# Designing a minibinder for a CoA-binding protein

The target was a CoA-binding protein from Bacteroidota.

Target sequence: MKSTLVFGASLKPHRISHQVVKKLRSRQINTSAFGVEEGHIDGVQVITNLNNLQSVHTISLYISPPNQPEYFDQILSLNPNRVIFNPGTENPEFYKLLRAKDIEVEIACTLTMLALDLY

Starting binder sequence: MLTKEEKKVLKVMEKVLDDKGVKYKVKEEKNAVIIKIGDFVDNMKFSKNDDGSLTISPESSDTVDEKVLDKFTDLLPFFYVDLKKELGVRVIFD

Co-folded model of the target and the binder:
């Protein structure tokens, strides 16, 4: 079971990171969400403080590269099995840090992986 | 007026829509191409970025209800796959 944290989840329905939370839950994947605004997406709480998160298998990243560095240490400390860099989030500097801790880097679209049963 | 490369992108997207049985209309606007998808998504806009990547977004995202957005997001993976596979274009969904 690949429990998933959507990192950069939005409460705005038109945002892809909002729809990803909904799609993960429709596949009955254990889903948590971190974002800038507290709320709920189909019963998934969006939290603003990572200190309350449990370990997860996968982090699906929706933070742009300029905003990623402030989260490097926090994401590394969660020590997931993989981090998915969705389109627009690709960051080779972060790949290097993740790979040094044996965290799998996947450069892919989460929605596509779900649609094609490749998650 | 569409460039040769923009026409290739449009052709790939039209094939996805045709394969899914989705009716659509194409409208050229200043600096953009708008694809109006029947009842599901009001408009899809695509534009070429400076780094050669392609951004695809719903034009009226602030007013589109969630059922329409859900249908739109079901199409996005197929656009992504075919554009990357056929044209080697990096696609960003906004």
């Amino acid at each position: 079971m690949k429990s998933t944290l959507v990192f950069g989840a939005s409460l705005k329905p038109h945002r892809i990171s909002h729809q990803v939370v909904k799609k993960l839950r429709s596949r009955q994947i254990n889903t948590s969400a971190f974002g800038v605004e507290e709320g709920h997406i189909d019963g998934v709480q969006v939290i603003t403080n990572l200190n309350n998160l449990q370990s997860v298998h996968t982090i699906s990243l929706y933070i742009s590269p300029p905003n990623q560095p402030e989260y490097f240490d926090q994401i590394l400390s969660l020590n997931p099995n993989r981090v998915i860099f969705n389109p627009g989030t690709e960051n080779p500097e972060f790949y290097k840090l993740l790979r040094a801790k044996d965290i799998e880097v996947e450069i892919a679209c989460t929605l596509t992986m779900l649609a094609l049963d490749l998650y | 007026m569409l460039t040769k490369e923009e026409k290739k992108v449009l052709k790939v997207m039209e094939k996805v829509l045709d394969d899914k049985g989705v009716k659509y209309k194409v409208k050229e606007e200043k600096n953009a191409v708008i694809i109006k998808i029947g009842d599901f998504v009001d408009n899809m806009k695509f534009s070429k970025n400076d780094d050669g990547s392609l951004t695809i977004s719903p034009e009226s995202s602030d007013t589109v209800d969630e059922k329409v957005l859900d249908k739109f997001t079901d199409l996005l993976p197929f656009f992504y796959v075919d554009l990357k596979k056929e044209l080697g274009v990096r696609v960003i969904f906004d």

All structures and binding effects described here were computational predictions, not experimental measurements.

## Helix 2 and the neighboring loops

The first design introduced L69P into helix 2 of the binder. The starting sequence, serving as the incumbent, had no reliable bound pose, so no contacts could be assigned to L69. The predicted interaction with the target suffered. The variant also lacked a pose, and proline, which cannot donate a backbone hydrogen bond, may have distorted the helix.

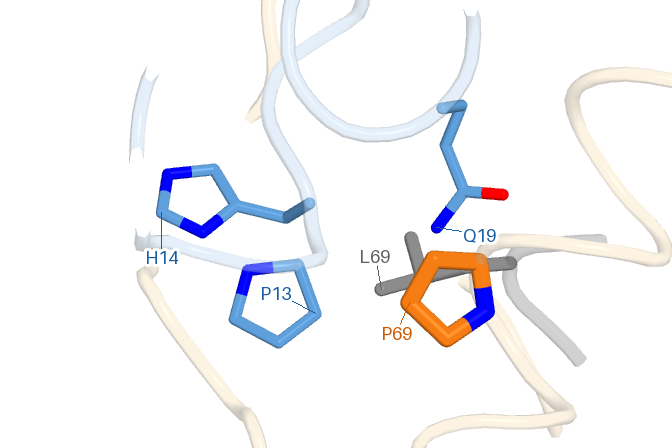
L69P near target P13, H14 and Q19, with the old side chain gray, the new one orange and target residues blue. The close-ups each come from a single predicted structure, whose polar contacts are dashed; only those that persist from model to model count as bonds in the text.

E66Q/L69S/D70A/Y80F changed four helix 2 residues, none with known partners. Given these mutations, the variant was expected to fall short of the incumbent. It remained unplaced, and the loss of two acids, a leucine and a hydroxyl could not be separated into individual effects.

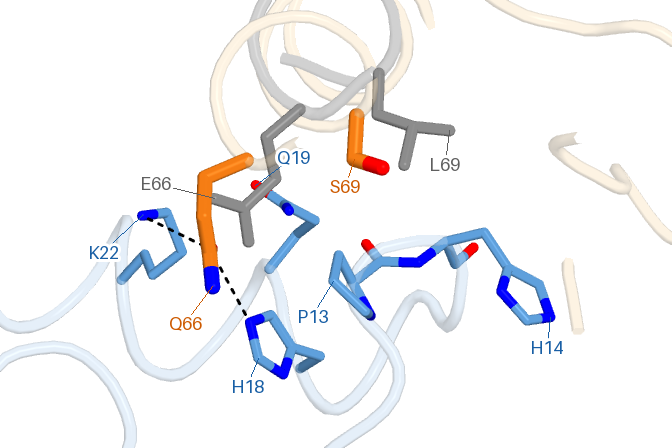
E66Q and L69S near target P13, H14, Q19 and K22.

Next came E66R/D74E/P77L/F93Y, at three helical positions and one in the C-terminal loop, again without defined contacts. The combination hurt predicted binding. Leucine generally suits a helix better than proline, but that exchange yielded no credible complex in this company.

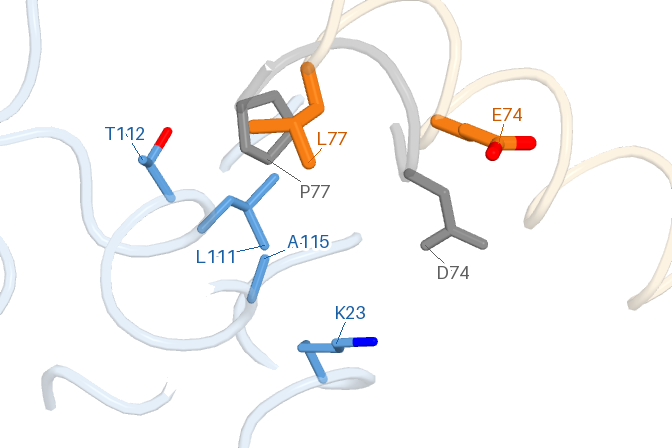
P77L and D74E near target K23, L111, T112 and A115.

T73D put a negative charge in helix 2, replacing a threonine with no assigned partner. Carrying it, the binder formed a weaker modelled interaction than the incumbent. No dependable contacts emerged to explain the decline.

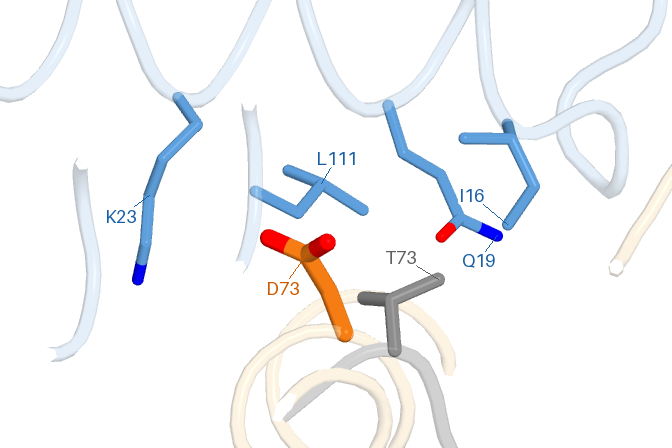
T73D near target I16, Q19, K23 and L111.

T73Y/D74H/P77H/R90Q added three rings to the still unplaced helix and removed a charge from the C-terminal loop. In simulations, this variant was predicted to bind less favorably than the incumbent. Its pose stayed uncertain, and no single mutation could be blamed.

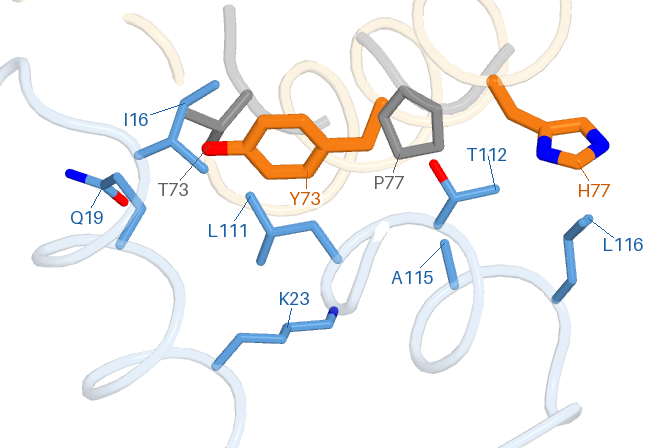
P77H and T73Y near target Q19, K23, L111 and T112.

F93L exchanged a loop aromatic, whose contacts were unknown, for a smaller hydrophobic residue. The computed interaction was essentially unaffected, and the incumbent stayed. With neither version docked reliably, the tie said little about the ring's value.

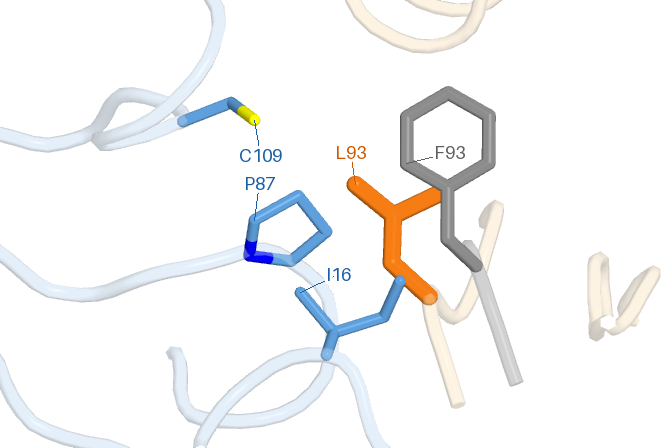
F93L near target I16, P87 and C109.

D74N neutralized a helix 2 aspartate that had no established partner. The variant was expected roughly to equal the incumbent. Asparagine preserved the side chain's shape, and the binding mode remained unresolved.

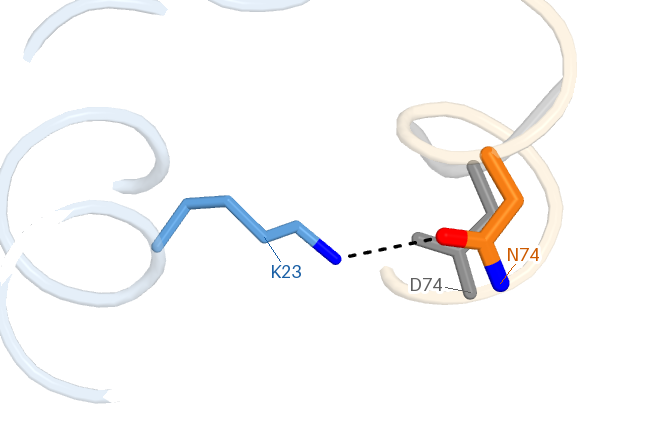
D74N near target K23.

S61T/D62H/E66Q/D94Y removed three acids across helix 2 and two loops, all at sites without assigned contacts. Predicted binding hardly changed, and no pose emerged. E66Q had now appeared in both a losing and a neutral combination, leaving its own effect unclear.

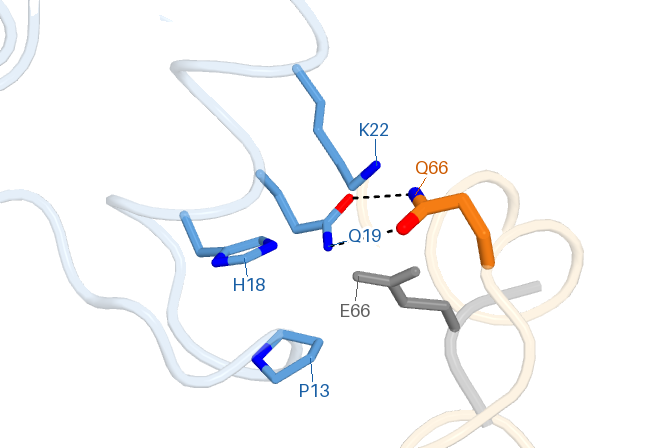
E66Q near target P13, H18, Q19 and K22.

E66K/D70E/R90L/I92L altered helix 2 and the C-terminal loop, where contacts were still undefined. With these mutations, the binder's modelled interaction was weaker than the incumbent's. The charge reversal at 66 was one possible cause, but there was no trustworthy complex to confirm it.

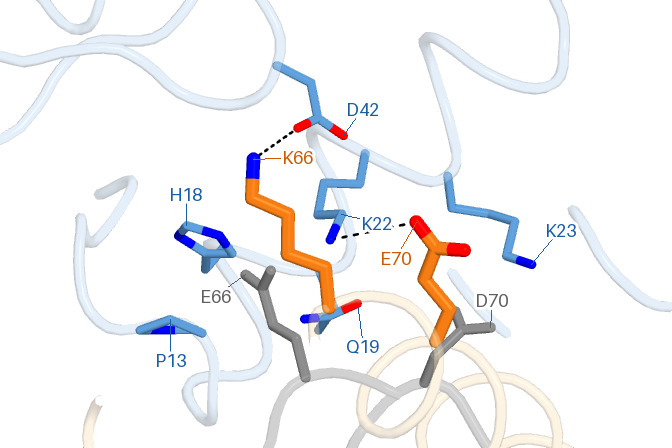
E66K and D70E near target Q19, K22, K23 and D42.

E66M tested that partnerless helical glutamate alone, substituting a flexible nonpolar chain. The variant was computed to bind less favorably and did not settle on the target. Glutamate thus appeared preferable to methionine, for reasons no contact revealed.

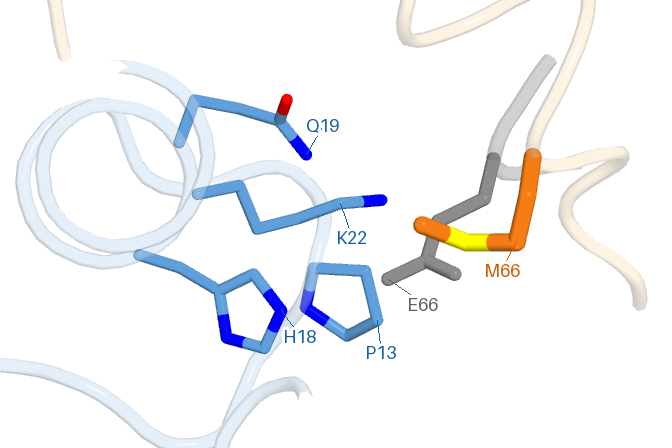
E66M near target P13, H18, Q19 and K22.

R90P replaced a loop arginine of unknown role with a rigid, uncharged residue. The predicted interaction suffered. Because this variant also lacked a convincing pose, side-chain loss and backbone restriction could not be distinguished.

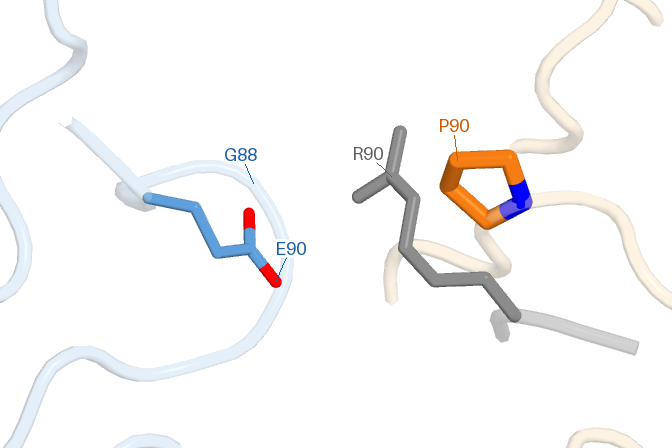
Binder mutation R90P near target G88 and E90.

L69M/D70Q/Y80L/D94E changed three helical residues and the last residue of the chain, none with defined contacts. The variant was expected to bind about as well as the incumbent. It too was unplaced, and the starting sequence was retained.

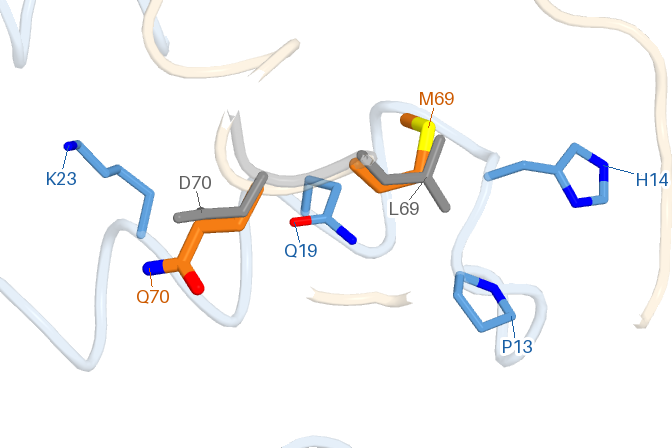
L69M and D70Q near target P13, H14, Q19 and K23.

## Strand 4, the following loop and helix 2

P58K/S61P/P77A/V81Y removed prolines from strand 4 and helix 2, added one to the loop between them, and enlarged a helical valine. None of the old residues had assignable contacts. The combination greatly helped predicted binding and became the incumbent, with all four mutations carried forward.

The binder now had a defined pose. Its A77 packed against target L111 and T112 and made a backbone hydrogen bond to T112, while its Y81 lay against target T112 and L116. Binder K58 and P61 made no persistent contact. Alanine plausibly regularized the helix and fitted closely against the target, while tyrosine could cover more nonpolar surface than valine. Earlier combinations containing P77L or P77H had failed to dock, so proline removal did not guarantee a pose. No variant isolated the contribution of any of the four mutations.

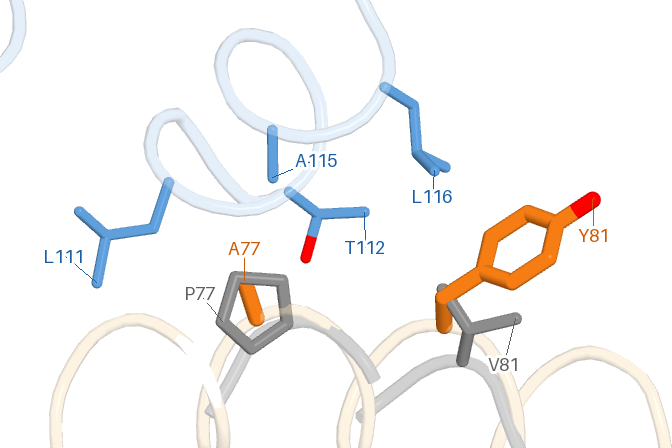
P77A and V81Y beside target L111, T112, A115 and L116.

## The C-terminal loop

V91P replaced a loop valine that only grazed target P87. Carrying it, the binder formed a stronger predicted interaction, and this design became the incumbent.

The proline itself made similarly marginal contact. Its neighbor R90, however, gained a hydrogen bond to the backbone of target F85 and packing against target P87 and I107, while binder F93 lost contact with P87. Proline probably restrained the loop in a shape that presented the arginine better.

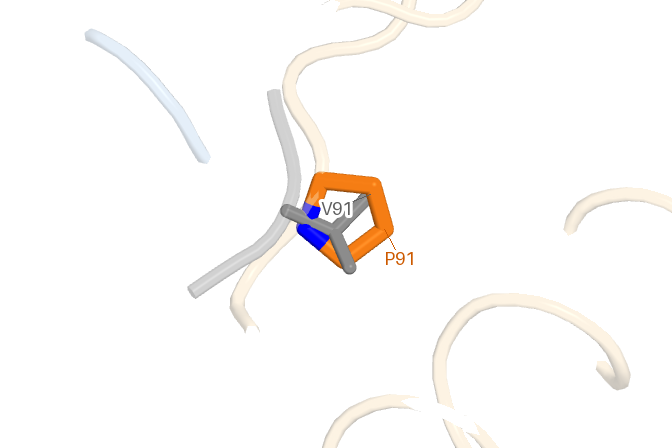
V91P, with no target residue close enough to be drawn.

R90K then shortened that arginine while keeping its charge. Binder R90 had hydrogen-bonded to the backbone of target F85 and A108, packed on P87 and I107, and formed a salt bridge with target E90. In simulations, the lysine variant was predicted to bind less favorably, and arginine was kept.

Lysine merely brushed target E90 and I107. Elsewhere, binder K58 and S60 replaced D62 at target H14, and binder A77 lost its packing on T112. Positive charge alone was evidently insufficient. Arginine's flat guanidinium group can donate hydrogen bonds in several directions at once, which likely suited this site.

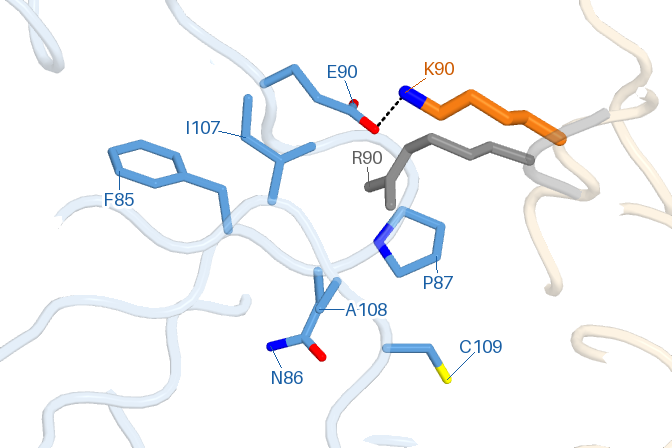
Binder mutation R90K beside target F85, P87, E90, I107 and A108.

## The contact face of helix 2

T73R placed a long, positive side chain where threonine had packed against target Q19, K23 and L111. The predicted interaction suffered severely, and the mutation was rejected.

The binder no longer had a reliable pose. Arginine may have crowded the site and been repelled by target K23. Yet the oppositely charged T73D had also lost in the starting background, suggesting that a compact, neutral residue suited this position.

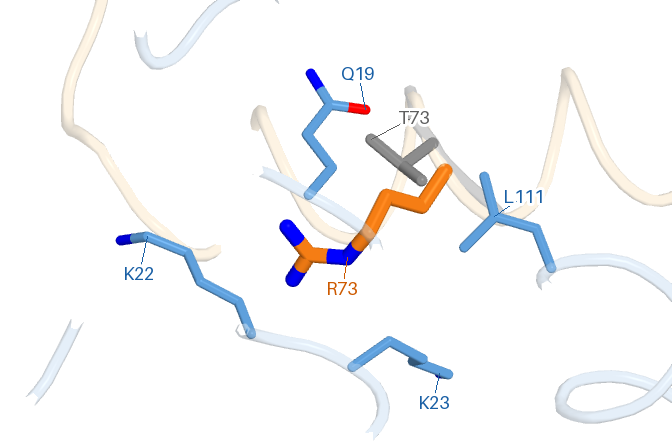
T73R beside target Q19, K22, K23 and L111.

Y80D substituted a small acid for a tyrosine that rested on target P87, C109 and T112. The variant was expected to fall short of the incumbent, so tyrosine stayed.

Aspartate still touched target C109 and made a hydrogen bond to T112, but it no longer reached P87. Binder F78 also lost its packing on target A115, and binder K58 took over from D62 at target H14. The new hydrogen bond apparently could not repay the lost aromatic surface and the cost of placing a charge on a largely nonpolar patch.

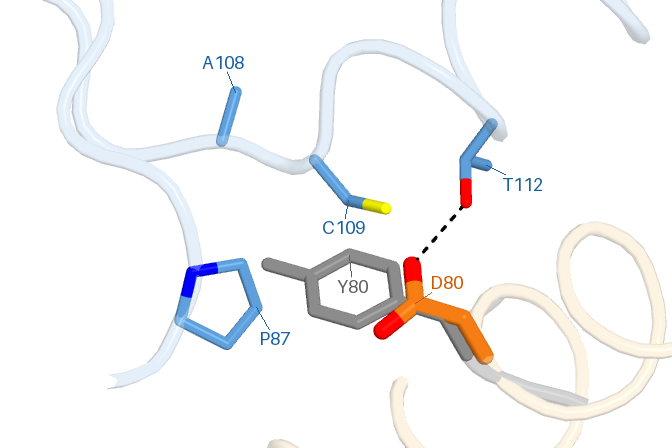
Y80D beside target P87, A108, C109 and T112.

## The loop around position 41

V41E changed a binder loop valine that had no steady contact with the target. The mutation helped predicted binding, and the design became the incumbent.

Glutamate made no lasting contact either. Binder P61 gained packing and a backbone hydrogen bond with target H14, displacing binder D62, while binder T73 lost contact with target Q19. These shifts did not clearly explain the improvement, which may have arisen indirectly through loop shape or overall charge.

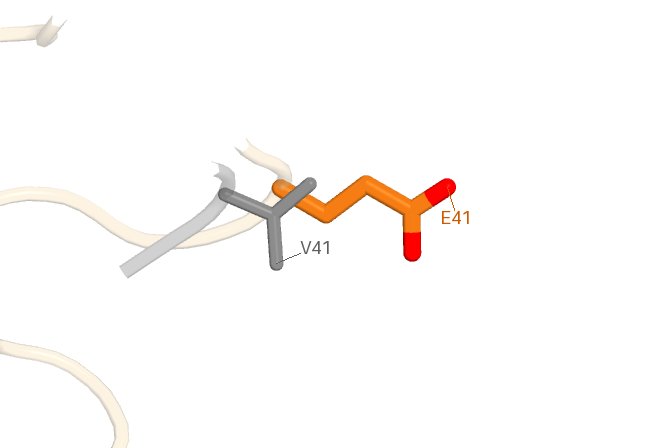
V41E, with no target residue close enough to be drawn.

## What the target favors

The best design carried V41E/P58K/S61P/P77A/V81Y/V91P. Its interface was modelled confidently, and it was predicted to bind far better than the start.

Final binder sequence: MLTKEEKKVLKVMEKVLDDKGVKYKVKEEKNAVIIKIGDFEDNMKFSKNDDGSLTISKESPDTVDEKVLDKFTDLLAFFYYDLKKELGVRPIFD

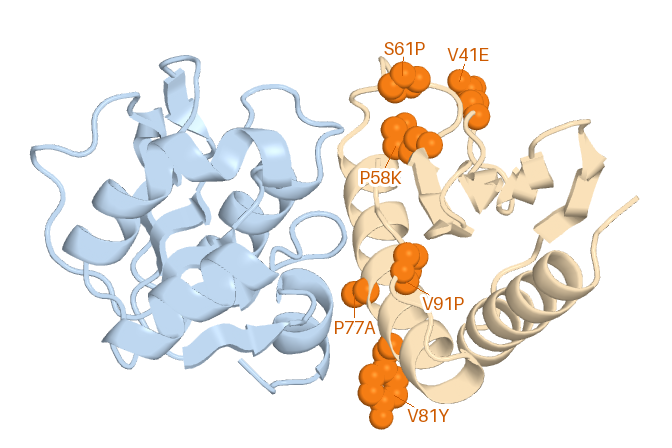
The final complex, with the target pale blue, the binder pale orange and side chains that differ from the start shown as orange spheres.

The predictions favored an intact helix 2 laid against target L111, T112, A115 and L116. Compact binder residues T73 and A77 sat close to this surface, while aromatic F78, Y80 and Y81 covered it and extended to target P87 and C109. Earlier in the helix, binder E66 and D70 formed salt bridges with target K22 and K23. Binder P61, V64 and L69 supplied nonpolar packing around target P13 and H14.

In the binder's C-terminal loop, the predictions favored arginine at 90, supported by proline at 91, to engage target E90 and the backbone of F85 and A108. Binder I92 and F93 packed on target G88 and I16, and binder D94 paired with target R15. Outside the contact surface, glutamate was preferred to valine at binder position 41.

The clearest substitutions to avoid were arginine at 73, aspartate at 80 and lysine at 90, each of which weakened a well-defined predicted complex. L69P, T73D, E66M and R90P were also disfavored, although only before the binder had a reliable pose.